# Exploring a minibinder against an NlpC/P60 domain-containing protein

The target is an NlpC/P60 domain-containing protein, possibly represented here by a single domain.

Target sequence: MKWINKYLSCRYEDGARGPEMFDCWGLVREARHLHMGKRLLPSWGHVRNTDPREFTRAYRAEAVHMEVCQPEHGAIAAVMRGHICVHVALVVQAGGRLKILEINPSRGARCLPLSQWKRDHNTVIYYRDRE

The site combines nonpolar strand residues with neighbouring loops and basic side chains. Facing it is a helical minibinder of 74 residues.

Starting binder: QLSEAEKEALKKEKYAEFLRERDEYLAAGGDPAMVEVFDAMGLAAAMETDSEQQVKMMSSMSAGMKELLAEARQ

Folding the sequences together gives this model.
């Protein structure tokens, strides 16, 4: 998957929606739309990862339009700490295995095996579009 | 290190705690939309195949609902 390489060179900026800087939502929003043919998620560009309650409200507003699923290509992985959504990432299938494409401030953009990524998080909920 | 039987018992205990606390939260005037977030966590936990991870998820659900209930009672 050569399009993943584009995102691995991108940098983190809270509130960013591309083309070279993204936050976690911005990366998921663009990549799943442009490269997986999924609907374009609302921008939420005014919402900041540094405001967990506001980020969680944005997450909740979108989750009502989605359904919980097992990890699959194109699914959104929501990382939870209690009722707070702290991060989102994108599930991709590459090289015959499921991986996580994500961007965060400490580690930048990464694509790593799902099984490896899951060990760092107590609660992950996977979502796909209804219908 | 917990046995499979001990993990199963702990999951049941945490889920029972969660259900009691969820009912109390709603009775205290809690937001039903918040309960939907925890219902989503429950579905995710049910789909999880690793028993150790299931215990962690159930424990996190119970702890999170407990915190939310405490906020509602303030």
């Amino acid at each position: 998957m050569k399009w993943i390489n584009k995102y691995l060179s991108c940098r983190y900026e809270d509130g960013a929606r591309g083309p070279e800087m993204f936050d976690c939502w911005g990366l998921v929003r663009e990549a799943r739309h442009l490269h997986m043919g999924k609907r374009l998620l609302p921008s939420w560009g005014h919402v900041r990862n540094t405001d967990p309650r506001e980020f969680t409200r944005a997450y909740r507003a979108e989750a009502v339009h989605m359904e919980v699923c097992q990890p699959e290509h194109g699914a959104i992985a929501a990382v939870m700490r209690g009722h707070i959504c702290v991060h989102v990432a994108l599930v991709v299938q590459a090289g015959g295995r499921l991986k996580i494409l994500e961007i965060n401030p400490s580690r930048g953009a990464r694509c790593l095996p799902l099984s490896q990524w899951k060990r760092d998080h107590n609660t992950v909920i996977y979502y796909r579009d209804r219908e | 290190q917990l046995s499979e039987a001990e993990k199963e018992a702990l999951k049941k205990e945490k889920y029972a705690e969660f259900l009691r606390e969820r009912d109390e939260y709603l009775a205290a005037g809690g937001d039903p939309a918040m309960v939907e977030v925890f219902d989503a966590m429950g579905l995710a936990a049910a789909m999880e195949t690793d028993s150790e991870q299931q215990v962690k998820m159930m424990s996190s659900m119970s702890a999170g609902m407990k915190e939310l209930l405490a906020e509602a009672r303030q």

Initially, the binder's second helix sets Met41 and Ala44 against target Ile125, Met47 against the target's Val68–Gln70 loop, and Phe38 against target Gly82 and His83. Its third helix meets target His121 through Thr123.

All structures and outcomes here are computed, and none is measured. Each variant adds mutations to the parent, the best binder so far.

## A40L, A44I, E48Q and L68M

Could you check whether A40L, A44I, E48Q and L68M give the target a stronger partner?

Result: No, a far weaker one is predicted. In the parent, Ala40 and Ala44 lie by target Ile125, Glu48 pairs with target Lys118, and Leu68 touches target His83. The variant has no reliable placement. Crowding or loss of the salt bridge could be responsible.

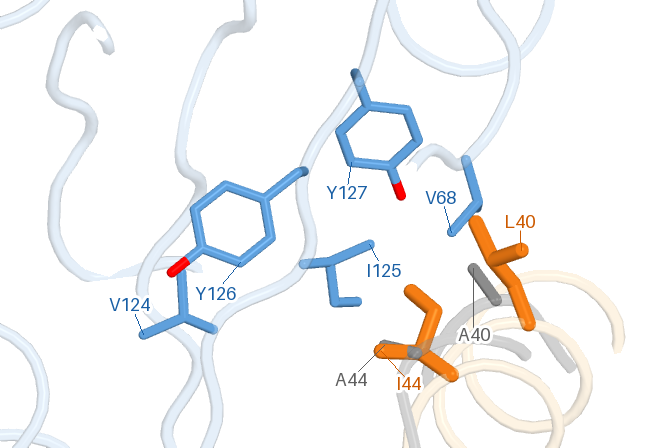
A40L and A44I on the parent's pose, with old side chains gray, new ones orange, and target residues including Val68 and Ile125 blue. In every panel, a dashed line is a polar contact in that particular model; the description keeps to bonds found in a majority of the models.

## A44W and S60Q

Please excuse the basic question, but what do A44W and S60Q do to affinity?

Result: They sharply reduce predicted affinity. Binder Ala44 rests on target Ile125, while binder Ser60 skims target Asn122 and Thr123. Tryptophan may not fit in alanine's space, though the variant's pose is too uncertain to tell.

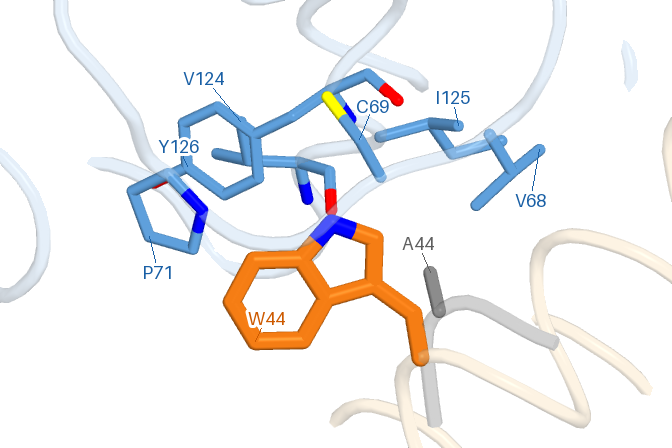
A44W with target Val68, Cys69 and Ile125.

## E71Q

I hope you don't mind my asking, but does E71Q reduce the binder's hold?

Result: Yes, the modelled hold is greatly reduced. This removes a negative charge from the third helix, and no dependable pose remains. Binder Glu71 has no stable target contact in the parent, so contacts leave the loss unexplained.

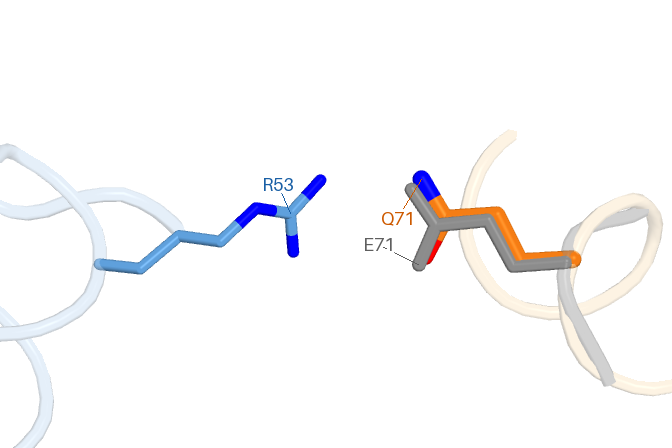
E71Q on the parent's pose, with target Arg53.

## F38Y and M47G

Do F38Y and M47G make a stronger partner than the parent?

Result: No, a weaker one is expected. Binder Tyr38 keeps phenylalanine's contacts and adds a hydrogen bond to the backbone of target His83. However, binder Gly47 gives up nearly all of methionine's loop packing, and binder Met41 loses target Ile125. The lost packing probably outweighs the new bond.

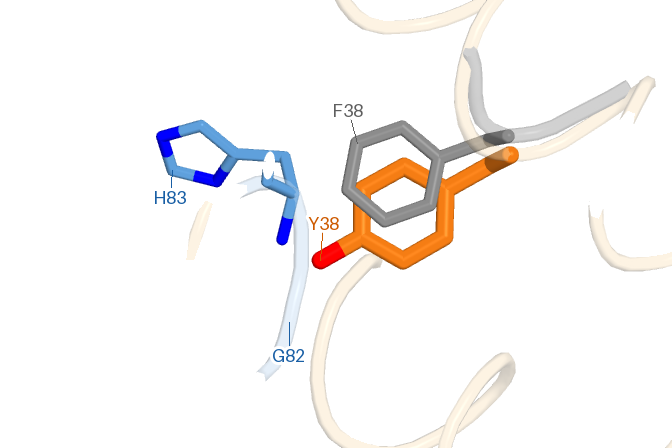
F38Y with target Gly82 and His83.

## E36Q and Q53R

What do E36Q and Q53R do to affinity?

Result: They raise predicted affinity, and this variant becomes the parent. Binder Gln53, in the third helix, hydrogen-bonds to the target backbone at His121 and Asn122. Its replacement bonds to the backbone at target Lys118 and His121, and lies against that lysine despite their like charges. Arginine's reach may help, but binder position 36 also sheds a charge and now grazes target Val64, so the credit cannot be assigned.

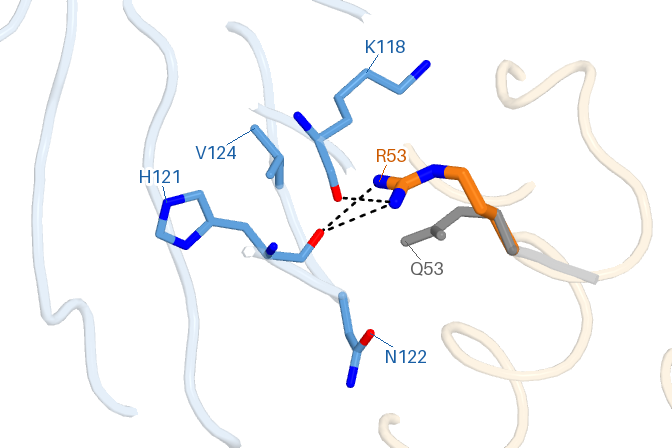
Q53R with target Lys118, His121 and Asn122.

## A33D, F38Y, A40W and M41S

Do A33D, F38Y, A40W and M41S loosen the hold?

Result: Yes, the predicted hold is far looser, with no settled pose. The parent's Ala40 and Met41 both cover target Ile125. Enlarging one while making the other small and polar plausibly spoils that fit, though the other mutations may contribute.

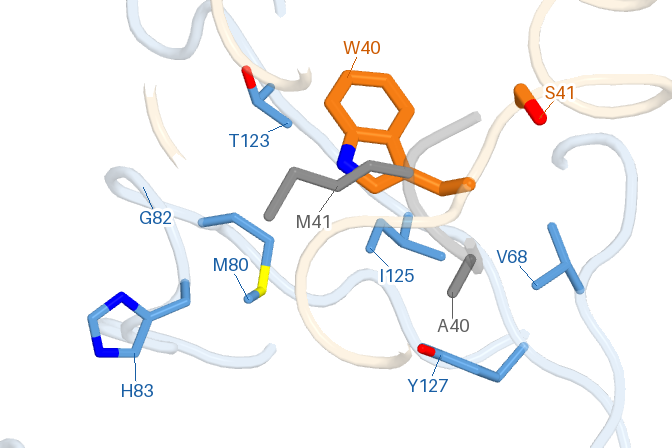
A40W and M41S on the parent's pose, with target Thr123, Ile125 and Tyr127.

## M41R

If you have time, could you check whether M41R makes a stronger partner?

Result: No, a much weaker one is predicted, and its placement is uncertain. Binder Met41 lies on target Thr123 and Ile125. Arginine would bring a charge onto this largely nonpolar strand surface, probably at a high cost in lost hydration.

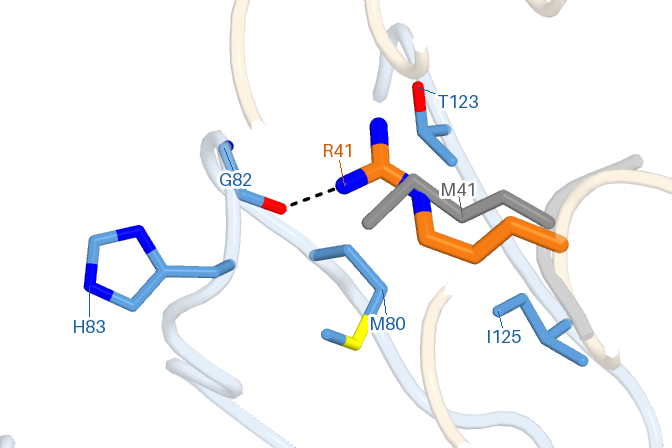
M41R with target Met80, Thr123 and Ile125.

## M34D, A40E, M47N and R53K

How do M34D, A40E, M47N and R53K affect affinity?

Result: Computed affinity falls steeply, and no trustworthy pose emerges. Nonpolar side chains facing target His83, Ile125 and Val68 become charged or polar, which likely undermines their packing. Lysine may also fail to reproduce the backbone bonds made by binder Arg53.

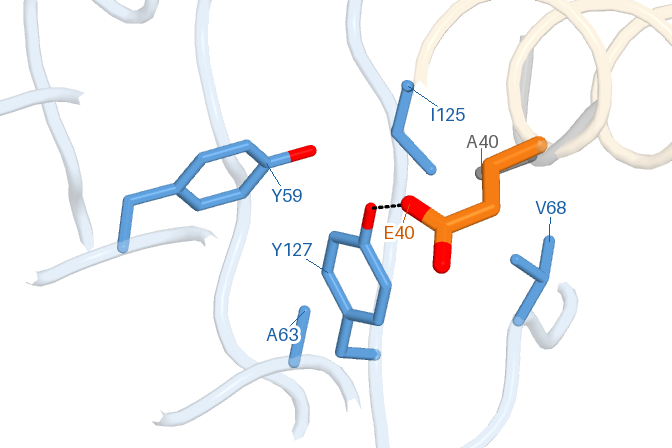
A40E with target Val68, Ile125 and Tyr127.

## A33E, A40F, M47L and M57T

May I ask whether A33E, A40F, M47L and M57T reduce the hold?

Result: Yes, the expected hold is much reduced, and the binder cannot be placed reliably. A ring replacing binder Ala40 may crowd target Ile125, but the accompanying mutations prevent a firm conclusion.

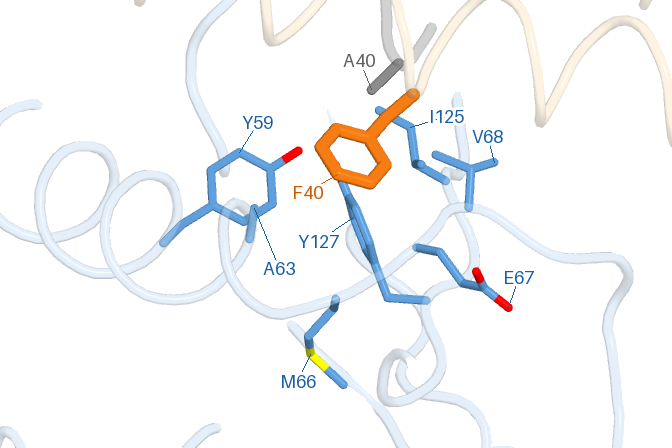
A40F on the parent's pose, with target Val68, Ile125 and Tyr127.

## F38T and M57T

Does the target gain a stronger partner from F38T and M57T?

Result: No, a far weaker one is modelled. Binder Thr38 loses phenylalanine's contact with target His83, and binder Val37 loses that histidine too. Binder position 57 stays only lightly engaged. Uncovering the histidine seems the likelier cause, and a new salt bridge from binder Glu71 to target Arg53 does not compensate.

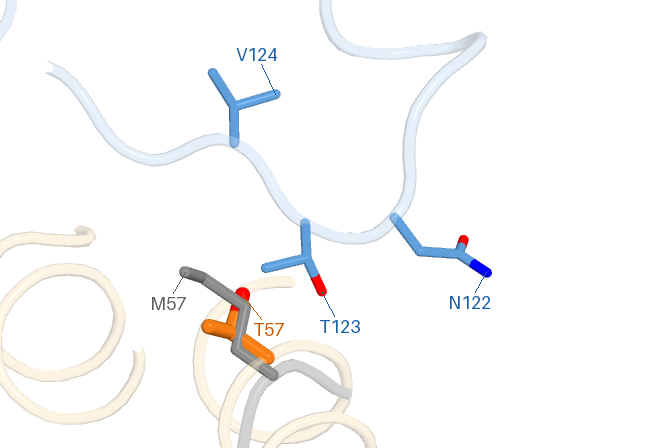
M57T with target Asn122, Thr123 and Val124.

## M34W, Q36F, A40Y and M47H

What happens to affinity with M34W, Q36F, A40Y and M47H?

Result: Predicted affinity drops heavily. All four put rings on the second helix, where the parent meets target His83, Val64, Ile125 and Val68. Excess bulk is a reasonable guess, with no credible pose to confirm it.

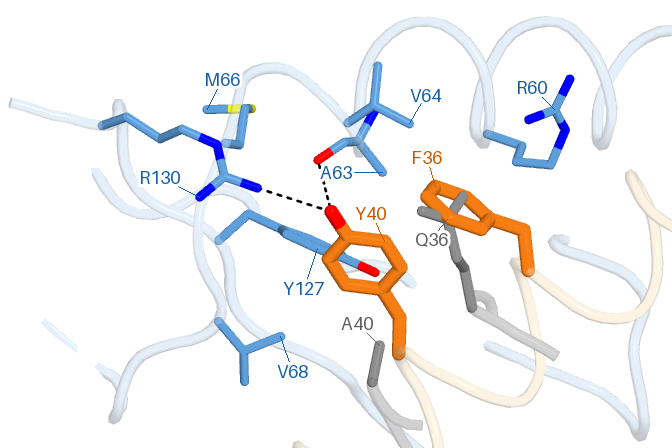
A40Y and Q36F with target Val64, Val68 and Tyr127.

## M41I and M47F

Do M41I and M47F reduce how well the binder holds on?

Result: No, the predicted hold is about the same, and the parent stays. Binder Ile41 retains target Thr123 and Ile125, while binder Phe47 retains target Val68, Cys69 and Gln70. Both positions apparently accept certain other hydrophobic shapes, at least together.

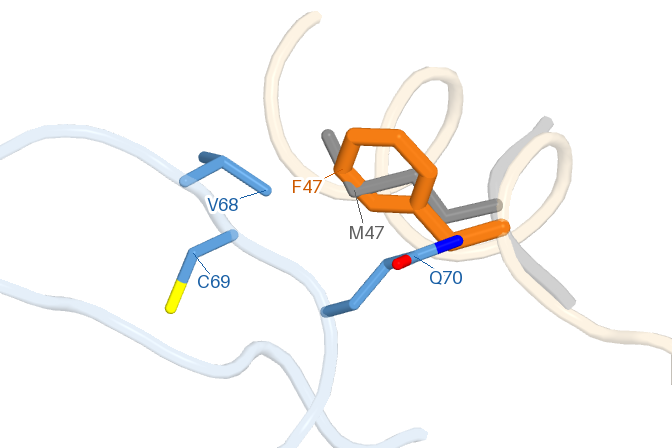
M47F with target Val68, Cys69 and Gln70.

## Q36D and M47K

Could you check whether Q36D and M47K yield a stronger partner?

Result: No, a much weaker one is computed. Binder Asp36 loses glutamine's faint touch on target Val64. Binder Lys47 keeps the loop contacts, and its backbone hydrogen-bonds to target Gln70. Contacts hardly explain the loss, though either new charge might be poorly accommodated.

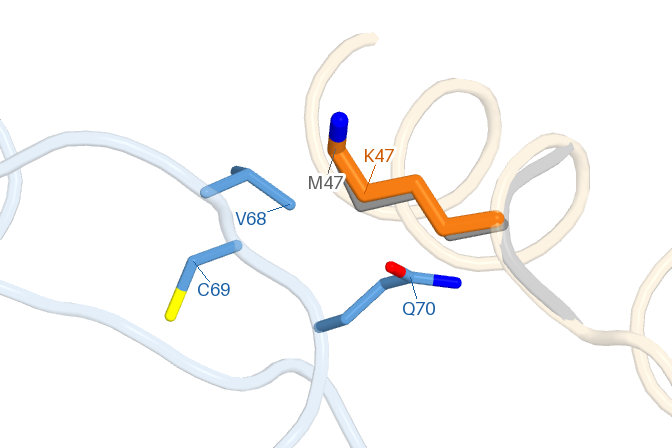
M47K with target Val68, Cys69 and Gln70.

## A33Y and M57Y

Forgive the simple question, but what do A33Y and M57Y do to affinity?

Result: They greatly lower expected affinity. Binder Tyr33, like alanine, only brushes target Arg60. Binder Tyr57 turns a light touch into packing on target Thr123 and a hydrogen bond to the backbone of target Val124. Further contacts appear, including a salt bridge from binder Asp31 to target Arg60, but binder Met41 leaves target Ile125. That central loss may outweigh the gains.

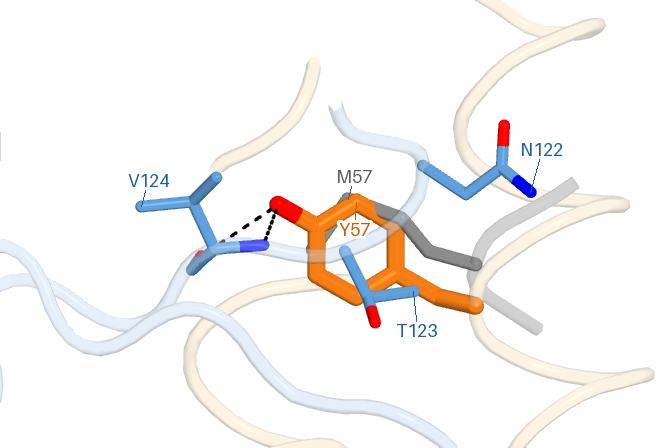
M57Y with target Asn122, Thr123 and Val124.

## F38T, M41V, M47N and R53T

Is the hold reduced by F38T, M41V, M47N and R53T?

Result: Yes, the modelled hold is far poorer, with no convincing pose. Each mutation shortens a contacting side chain, probably leaving gaps at target His83, Ile125, Val68 and Lys118.

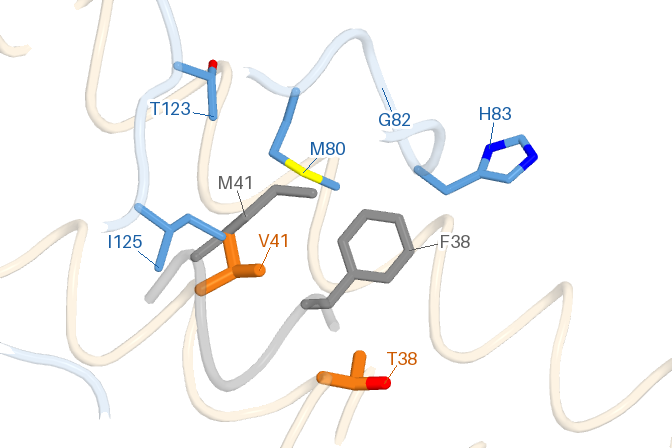
M41V and F38T with target Met80, His83 and Ile125.

## M41Q and M47H

Do M41Q and M47H offer the target a stronger partner?

Result: No, a far weaker one is predicted. Binder Gln41 keeps methionine's contacts, adds target Met80 and hydrogen-bonds to the backbone of target Gly82. Binder His47 loses target Val68. Polar groups seem to be poor substitutes on these greasy patches, even when they fit.

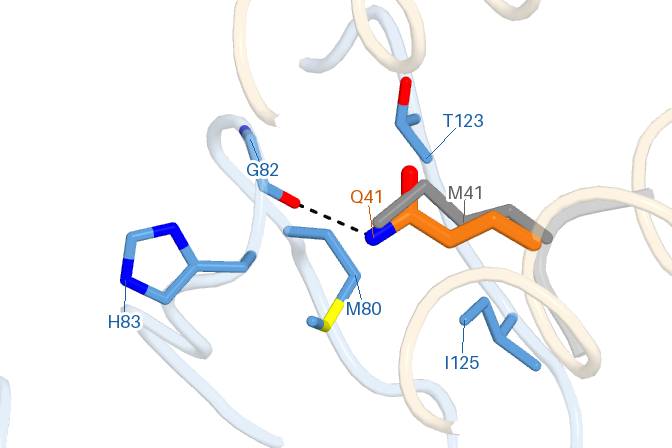
M41Q with target Met80, Gly82 and Ile125.

## M34I

What does M34I do to affinity for the target?

Result: It raises predicted affinity and is carried forward. On the second helix, binder Ile34 leans on target His83 just as methionine does, so contacts do not explain the gain. A less flexible side chain may lose less freedom on binding.

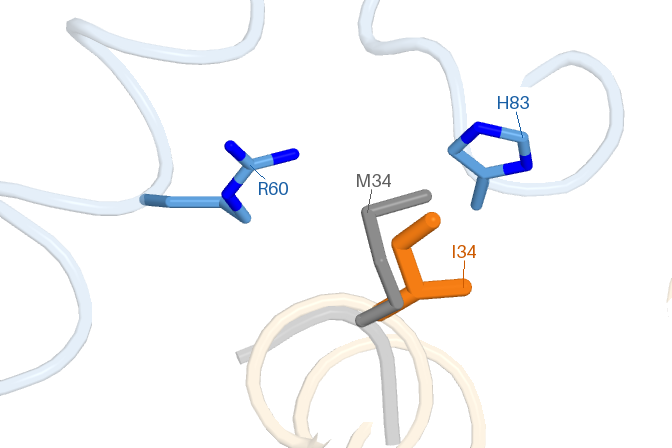
M34I with target Arg60 and His83.

## V37L, M41W, E48W and K56E

Would you mind telling me whether V37L, M41W, E48W and K56E weaken the hold?

Result: Yes, the computed hold weakens severely, leaving the pose unresolved. The parent's Val37 sits against target Tyr59, Arg60 and His83, and its Met41 against target Thr123 and Ile125. Larger replacements may overfill these spaces, and binder Trp48 cannot keep the salt bridge to target Lys118.

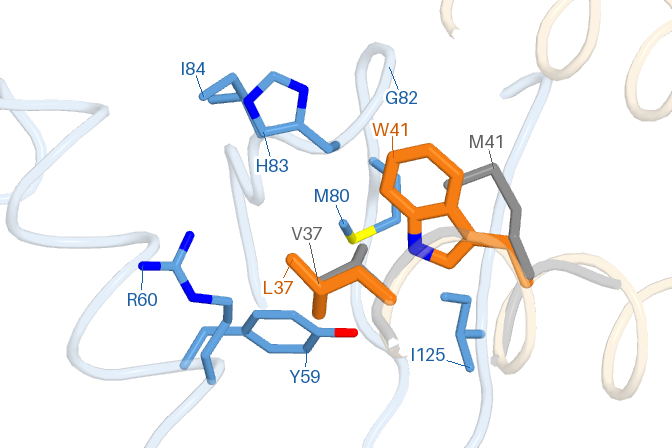
M41W and V37L on the parent's pose, with target Tyr59, His83 and Ile125.

## D23E, G42P, M58F and S60D

Do D23E, G42P, M58F and S60D give the target a stronger partner?

Result: Yes, a stronger one is predicted, and all four are kept. Binder Asp60 hydrogen-bonds to target Thr123, which serine only grazes. Binder Ile34, Val37 and Ala40 gain packing on target Arg60, Val64 and Tyr127 respectively, while the first two leave target His83. The new bond may help, but the other mutations, which lack stable target contacts, could act by adjusting the helices.

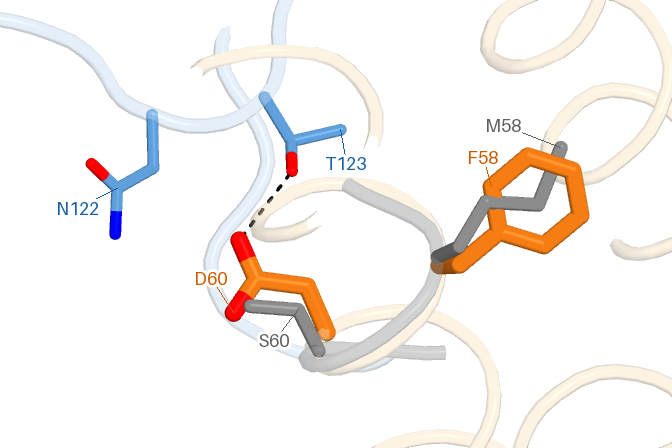
S60D and M58F with target Asn122 and Thr123.

## The resulting design

The best design carries D23E, M34I, E36Q, G42P, Q53R, M58F and S60D, and is predicted to be a far better binder than the start.

Final sequence: QLSEAEKEALKKEKYAEFLREREEYLAAGGDPAIVQVFDAMPLAAAMETDSERQVKMFSDMSAGMKELLAEARQ

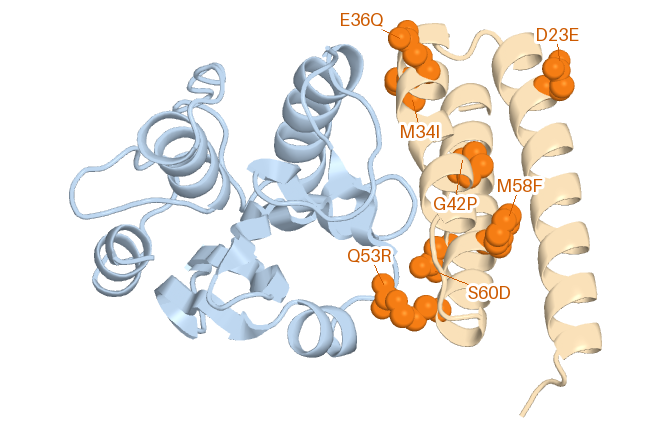
The final complex, with the target pale blue, the binder pale orange and the changed side chains as orange spheres.

## What this target wants

The predictions favor a hydrophobic face on the binder's second helix. Ile34 and Val37 lie on the target helix around Arg60, and aromatic Phe38 meets target His83. Binder Met41 covers target Met80, Thr123 and Ile125, while binder Leu43 and Met47 meet the target's Val68 loop. Isoleucine at binder position 41 with phenylalanine at 47 serves about equally well. Small alanines appear to suit binder positions 40 and 44, although neither is mutated alone.

On the third helix, the predictions favor polar contacts: binder Arg53 to the target backbone at Lys118 and His121, and binder Asp60 to target Thr123, each introduced alongside other mutations. Binder Glu71 is worth keeping acidic, and in the final model it pairs with target Arg53 and hydrogen-bonds to target His83.

The predictions disfavor variants with charged or polar residues at binder positions 41 and 47, bulk at 40 and 44, or no ring at 38. Extra hydrogen bonds do not appear to repay a loss of central hydrophobic packing.